The starting design is a 74-residue minibinder set against 2,5-diketo-D-gluconic acid reductase B from Gammaproteobacteria, or possibly one domain of it. Structures and outcomes alike are computed: a prediction, not an assay, decides each verdict.

Target sequence: MTIPVLGLGTFRLKDDVVIASVKTALELGYRTIDTAQIYENEAAVGQAIEESGVPRDALFITTKIWIENLSKDKLIPSLKESLKKLRTEYVDLTLIHWPSPNDAVSVEEFMQALLEAKEQGLTREIGISNFTIPLMEKAIAAVGAANIATNQIELSPYLQKP

Starting binder: ELRAEPLSKEKIEVIFRGRKYTLPTDGEHRAKAGDYEIVLSPAEESRKIRNYRVQVLDKNGRVVKENNALIKLN

Computed backbone of the complex, before any changes:
């Protein structure tokens, strides 16, 4: 069994398990960490990083904006709360975790809010997750391809070539 | 148009082109919609929510519409 790469899914791990796993991975030289607001473990990840003594600038930290925080009034405050939990002033990548159910918040709205977070220095890069290709094209149209780092884009298992 | 609304913790109502399809939430489920197929599949789960992916496939298996539905847990 190989040691998992962080981006590891910390989904459903208790805080003490998250702390131990992150600290062990950092001791082994891993420098990428993937979390999300919905995992409810950002504070444990932040604690583990702080206790490891690894400098912040040696790490690549990803978090993800949960569906309930996609509106323009919620996205940036929720990311600031994530940063507080992670004990850092910025993350390297912030992803939209899923598109908004029933288009309750438009792709244009949440992508523009996410771009604003990048412009404020809260996140160095922005991206998307769990989007179909048409939705990815809408995100690109909203903020420009140069502004989207493609790092965990999940293609539909039914994607067809042109 | 594709919409999805929980009816209960056990069933999600999918509305596609004005017609309603009720799908269970205990795994992946599919429903025929003319030449299309509706697929409901589990996604993220936490203490507070369960998230489900909703996809509409055309006759060639291509995803032409997508949505998701959230069930809030007490």
């Amino acid at each position: 069994m190989t040691i998992p790469v962080l981006g590891l899914g910390t989904f459903r791990l208790k805080d003490d398990v998250v702390i131990a796993s992150v600290k062990t991975a950092l001791e082994l030289g891993y420098r990428t960490i993937d979390t999300a607001q919905i995992y409810e473990n950002e504070a444990a990840v932040g604690q583990a990083i702080e206790e490891s003594g690894v400098p912040r600038d040696a790490l690549f930290i990803t978090t993800k904006i949960w569906i309930e925080n996609l509106s323009k009034d919620k996205l940036i405050p929720s990311l600031k709360e994530s940063l507080k939990k992670l004990r850092t002033e910025y993350v390297d990548l912030t992803l939209i975790h899923w598109p908004s159910p029933n288009d309750a918040v438009s792709v244009e709205e949440f992508m523009q809010a996410l771009l604003e977070a990048k412009e404020q220095g809260l996140t160095r890069e922005i991206g998307i997750s769990n989007f179909t290709i048409p939705l990815m094209e809408k995100a690109i149209a909203a903020v420009g391809a140069a502004n989207i780092a493609t790092n965990q884009i999940e293609l539909s298992p039914y994607l067809q070539k042109p | 148009e594709l919409r999805a609304e929980p009816l209960s913790k056990e069933k999600i109502e999918v509305i596609f082109r004005g017609r309603k399809y009720t799908l269970p939430t205990d795994g992946e489920h599919r429903a025929k919609a003319g030449d299309y197929e509706i697929v409901l599949s589990p996604a993220e789960e936490s203490r507070k929510i369960r998230n489900y992916r909703v996809q509409v496939l055309d006759k060639n298996g291509r995803v032409v519409k997508e949505n998701n539905a959230l069930i809030k847990l007490n």

The binder lays its strands across a surface made mostly of loops. Its A43 and E44 (strand 5) and I49, N51 and R53 (strand 6) cover target I38, W66, H97 and W98. Strand 7 reaches target I67, P101 and T132, and joins strand 1 in holding target N102. From a loop, binder R47 pairs with target E40. Below, target residues are always called that, and all others are the binder's.

Is R47→E + Q55→R + L57→Q + K72→R something I'd regret ordering, binding-wise?

Result: Not really; predicted binding is about the same. Reversing the charge at 47 removes the salt bridge to target E40, while R72 on strand 7 forms one with target E68, which the lysine only grazed. The two effects may cancel. Positions 55 and 57 make no lasting contact before or after. The starting design stays.

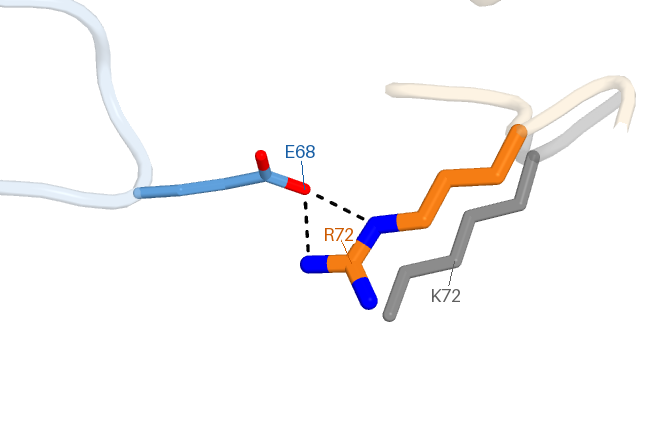
K72→R beside target E68, with the old side chain gray, the new one orange and target residues blue. Dashes in these pictures mark polar contacts in a single prediction; the text goes by what most predictions agree on, which may be fewer bonds.

Before I put L57→A + G61→D on the order sheet, does it hurt predicted binding?

Result: No, it's essentially neutral. Both positions, previously free of the target, now engage the end of its chain. A57 touches target L159, and loop residue D61 forms a backbone hydrogen bond to that leucine and a salt bridge to target K161. The contacts don't explain why this brings no gain. Neither edit is kept.

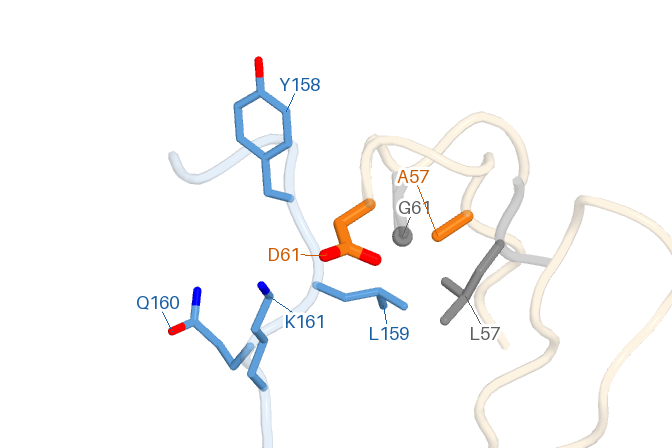
L57→A + G61→D near target Y158, L159, Q160 and K161.

Does A43→R + I49→R leave the binder's affinity where it is?

Result: No, predicted affinity increases. R43 still lies against target W98 and adds a salt bridge to target E154. R49 keeps the isoleucine's contacts with target I38 and W66 and pairs with target E68. Arginine plausibly helps because its long stem can pack while its tip reaches an acid, though the pose also shifts. Both edits enter the best design so far.

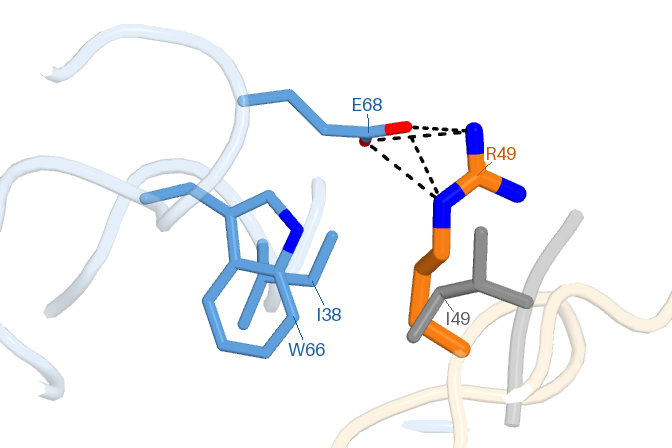
I49→R among target I38, W66 and E68.

Would the R43→Y + E45→D variant bind better or worse than the best design so far?

Result: Far worse, by prediction. Beforehand, R43 touches target W98 and E154, while its strand neighbour E45 rests on target W66 and hydrogen-bonds to target W98. Tyrosine lacks the charge and aspartate has less reach, but the variant cannot be placed reliably, so the cause is uncertain. It is dropped.

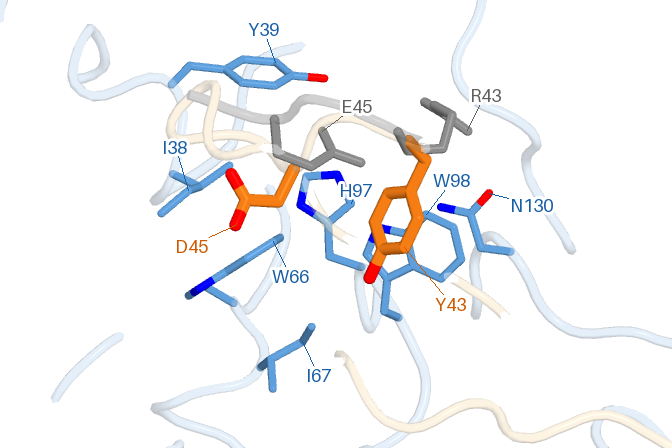
R43→Y + E45→D laid onto the earlier design's pose, near target W66, H97 and W98.

Would I regret ordering R47→D + E66→V?

Result: Probably; modelled binding gets much worse. On strand 7, E66 hydrogen-bonds to the side chain and backbone of target T132 and touches target L135. Valine keeps only a nonpolar contact with the threonine. Position 47 goes from no stable contact to brushing target R12, and the pose shifts. The lost hydrogen bonds are a reasonable suspect, though the edits aren't separated. Neither is kept.

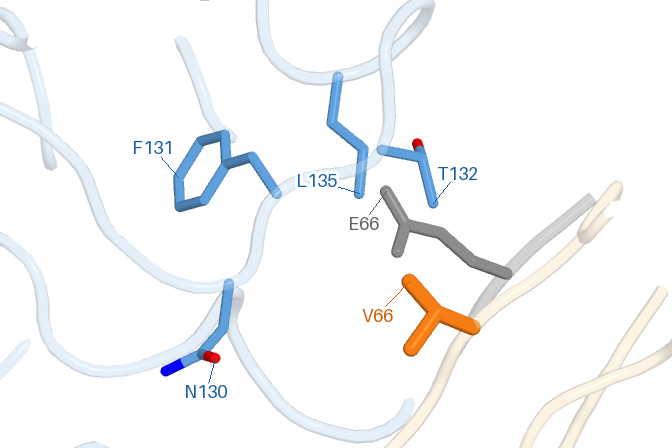
E66→V beside target N130, F131, T132 and L135.

Before I order R49→H + N68→L, tell me: does it hurt binding?

Result: Yes, predicted binding suffers badly, and no dependable pose emerges. Histidine is unlikely to preserve R49's salt bridge to target E68. On strand 7, N68 touches target W98 and P101 and hydrogen-bonds to the backbone of target P99, a bond leucine's side chain cannot make. Without a pose, we cannot say whether either difference matters. The pair is discarded.

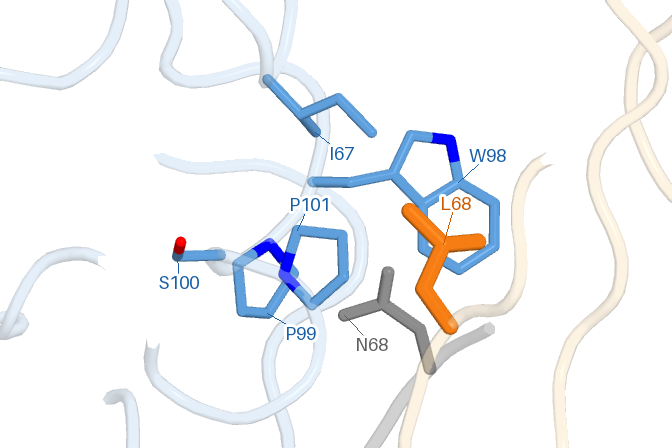
N68→L near target W98, P99 and P101.

Does L2→R + R3→I + E66→Q + K72→Y leave affinity intact?

Result: No, predicted affinity drops steeply. In the best design so far, R3 rests on target N102 and L2 skims it, while E66 bonds to target T132 and K72 pairs with target E68. Disturbing three sites together may be too much, but the variant's placement is too uncertain to tell. Nothing carries forward.

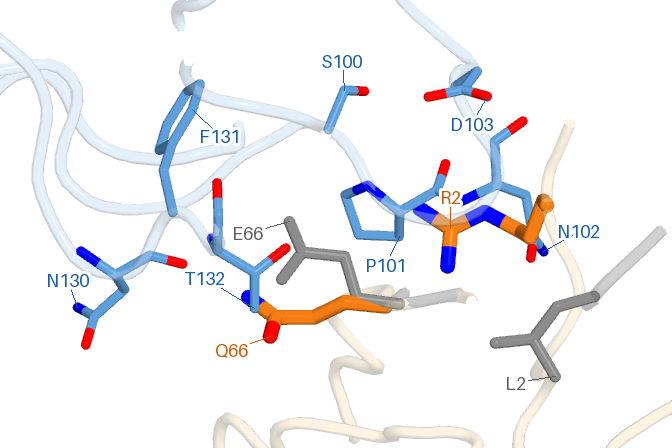
L2→R + E66→Q laid onto the earlier design's pose, with target P101, N102 and T132.

Would E45→R + E66→M + N68→E + K72→L bind better or worse than the best design so far?

Result: Worse, as modelled, and in a different pose. R45 gives up the target tryptophans, and L72 loses the salt bridge to target E68. Position 66 leaves target T132 for target I67 and W98, while the new glutamate at 68 hydrogen-bonds to target H97 and W98. These fresh contacts apparently fail to replace the old arrangement, and the edits are dropped.

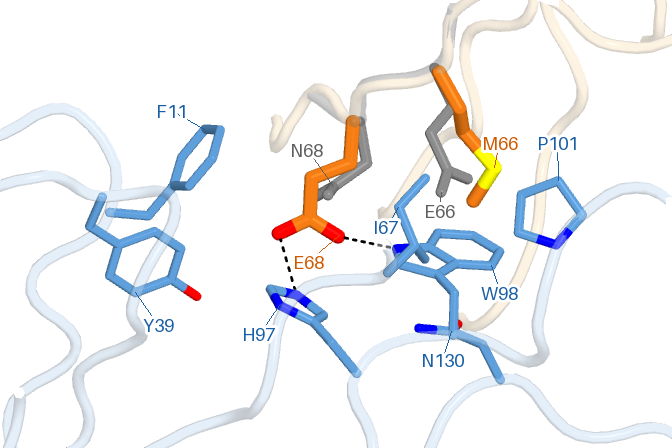
E66→M + N68→E, with the old binder laid onto the new pose, near target F11, I67, H97 and W98.

Is R49→N + N51→L an order I'd regret?

Result: No, it improves predicted binding. N49 gives up the salt bridge to target E68 but stays against target I38 and W66. Where N51 touched only target W98, L51 spans target W66, I67 and W98. A nonpolar side chain probably suits this greasy patch better than an amide, although the edits come together and share the credit. Both join the best design so far.

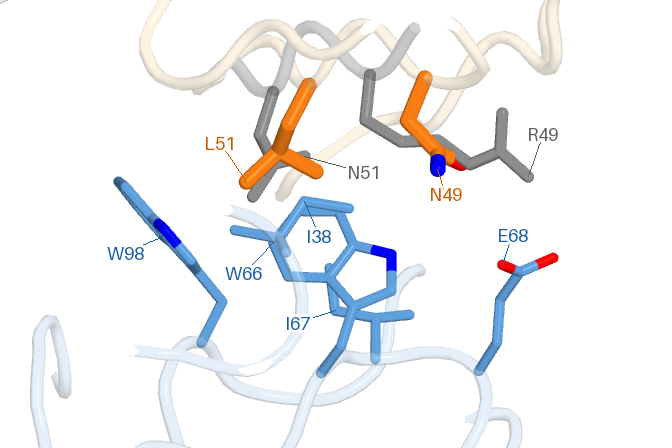
R49→N + N51→L among target I38, W66, I67, E68 and W98.

Before R43→Q + S46→E goes on the order sheet, does it hurt binding?

Result: Yes, computed binding suffers. Q43 stays on target W98. On strand 5, E46 keeps serine's contact with target I38, adds target Y39 and pairs with target R12. Yet the pose shifts, and E44 and L51 both leave target W66. The new salt bridge may come at the expense of central packing. We keep neither edit.

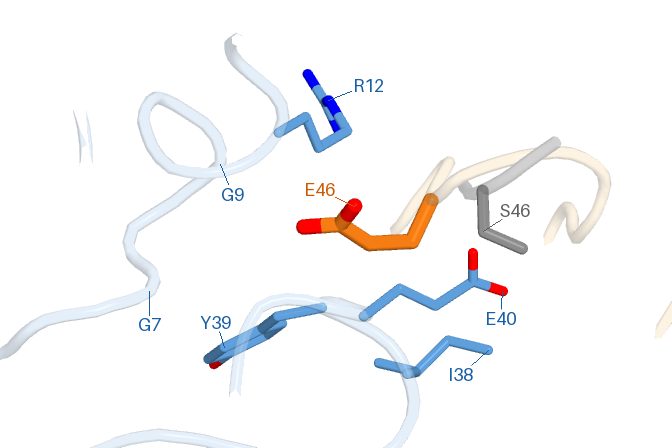
S46→E beside target R12, I38, Y39 and E40.

Does E5→Y + N68→L leave the binder's affinity intact?

Result: Yes, predicted affinity is intact. Both edits trade a hydrogen bond for packing. Y5 now leans on target N102, and L68 gives up the backbone bond to target P99 to lie across target W98, P99 and P101. Meanwhile L70 loses target W66. The exchanges seem to balance, and the best design so far stands.

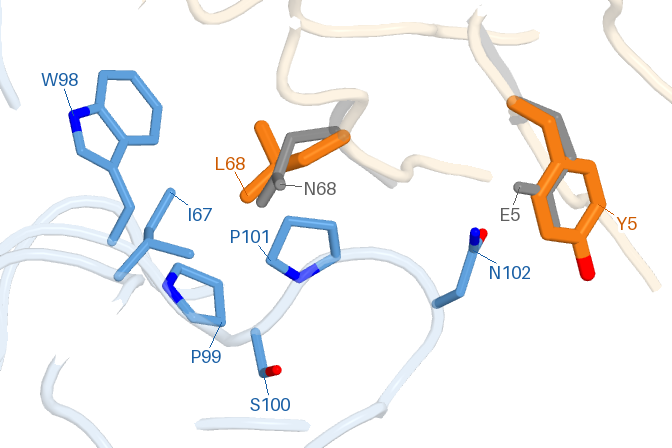
E5→Y + N68→L along target W98, P99, P101 and N102.

Would the S46→D + K72→A variant bind better or worse?

Result: It is predicted to bind far worse. D46 still touches target I38, but alanine cannot maintain K72's salt bridge to target E68. The binder shifts, and N49 comes off target I38 and W66. The missing charge pair could be responsible, as could placing an acid near target E40. The variant is set aside.

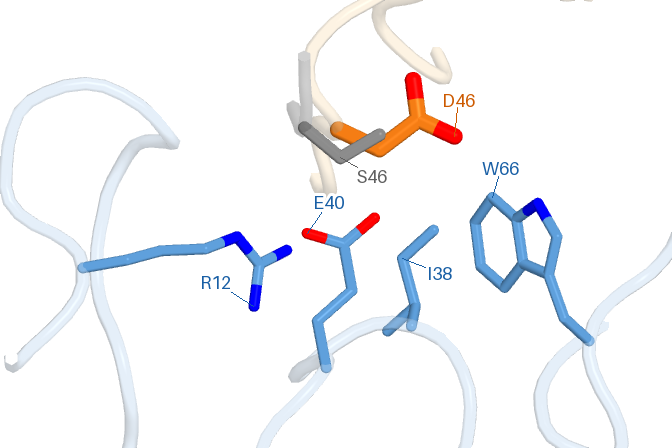
S46→D near target R12, I38, E40 and W66.

Binding-wise, would I regret R43→Q + E45→G + L51→I + N67→Q?

Result: Probably; predicted binding gets much worse. Glycine removes E45's current salt bridge to target R12 and may loosen the strand. I51 keeps target I67 and W98 but misses target W66, and E44 loses both tryptophans. Q43 still touches target W98, while Q67 retains the hydrogen bond to the backbone of target N102 but not to its side chain. No single culprit can be picked out, and all are dropped.

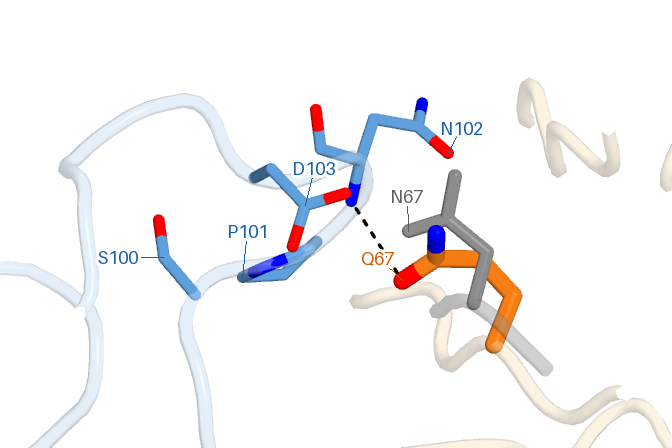
N67→Q beside target S100, P101, N102 and D103.

Before I order E44→I + L70→H, does it hurt binding to the target?

Result: No, the prediction is essentially neutral. I44 keeps target W66 while giving up hydrogen bonds to target H97 and W98. On strand 7, H70 exchanges target W66 for target I67 and stays against target E68. E44's hydrogen bonds therefore look dispensable, unless the histidine compensates. The best design so far is unchanged.

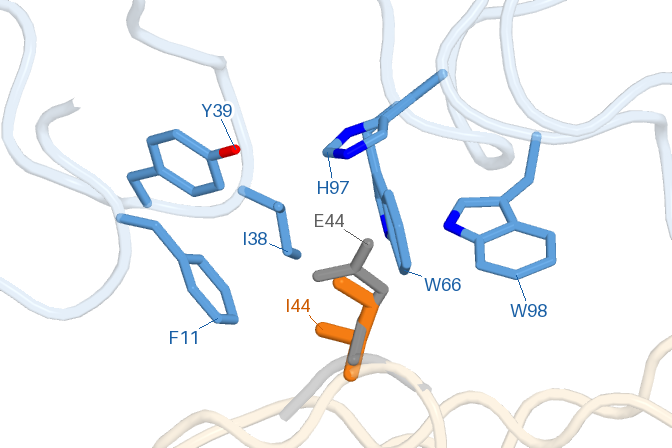
E44→I among target I38, W66, H97 and W98.

Does R17→E + A31→V + R43→A + N68→L leave affinity where it is?

Result: No, predicted affinity increases. Positions 17, in a loop, and 31, on strand 4, have no lasting target contact in either form. Alanine at 43 still touches target W98, and L68 again swaps a hydrogen bond for packing across target W98, P99 and P101. Leucine plausibly suits those rings, but it gave no gain alongside E5→Y, so contacts alone don't explain the improvement. All four edits are carried forward.

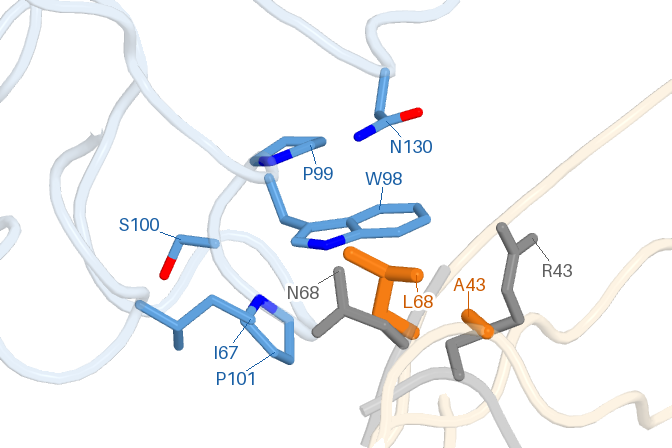
R43→A + N68→L around target W98, P99 and P101.

Would A43→F + R47→M bind better or worse than the best design so far?

Result: Worse, as computed. R47 here touches target F11 and pairs with target E40. Methionine does neither, though K48 takes over the salt bridge. F43 stays on target W98, but E44 and R53 stop packing against that ring and L51 leaves target W66, suggesting that the bulky side chain crowds its neighbours. Neither edit is kept.

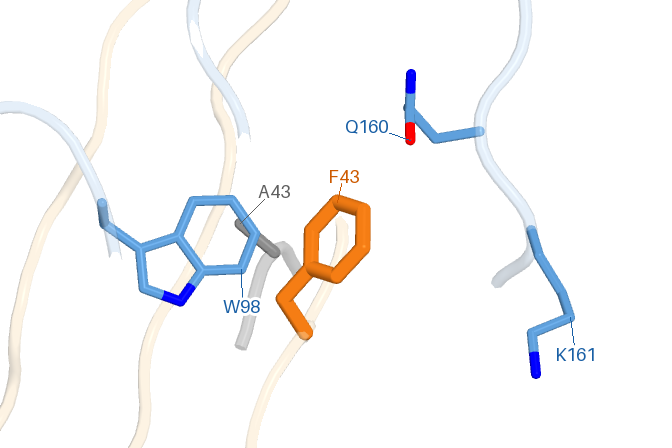
A43→F with target W98, Q160 and K161.

The overall best design differs from the start by R17→E + A31→V + I49→N + N51→L + N68→L, with position 43 back at alanine. It is predicted to bind far better than the starting design, and its interface is modelled with confidence.

Final binder: ELRAEPLSKEKIEVIFEGRKYTLPTDGEHRVKAGDYEIVLSPAEESRKNRLYRVQVLDKNGRVVKENLALIKLN

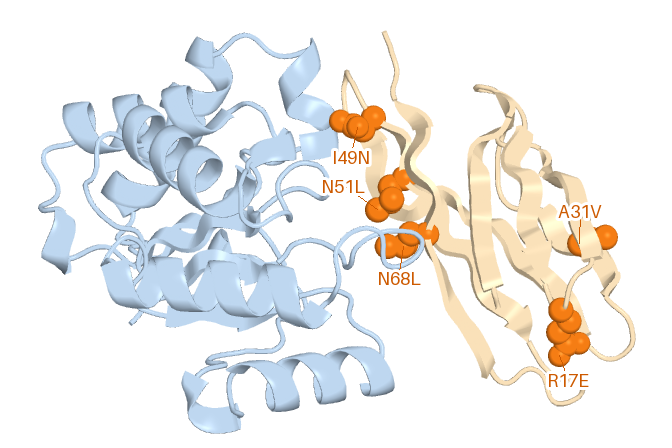
The whole final complex, with the target pale blue, the binder pale orange and side chains that differ from the start as orange spheres.

So what does this target want? Every variant combines edits, so the answers are inferences. The predictions favor nonpolar cover for target W66, I67, W98 and the nearby prolines, supplied by leucines at binder 51 and 68, with N49 against target I38 and W66. At 43 they accept alanine or arginine, whereas variants with an aromatic residue or glutamine there fare worse.

Around that centre, they favor polar partners: a positive side chain at 72 for target E68, glutamate at 66 for target T132, and N67 with strand 1 for target N102. They argue against acids at 46 and against replacing E45, while E5 and E44 appear more forgiving. Above all, an added salt bridge is no guarantee of better predicted binding, especially when it comes with lost packing on the target's tryptophans.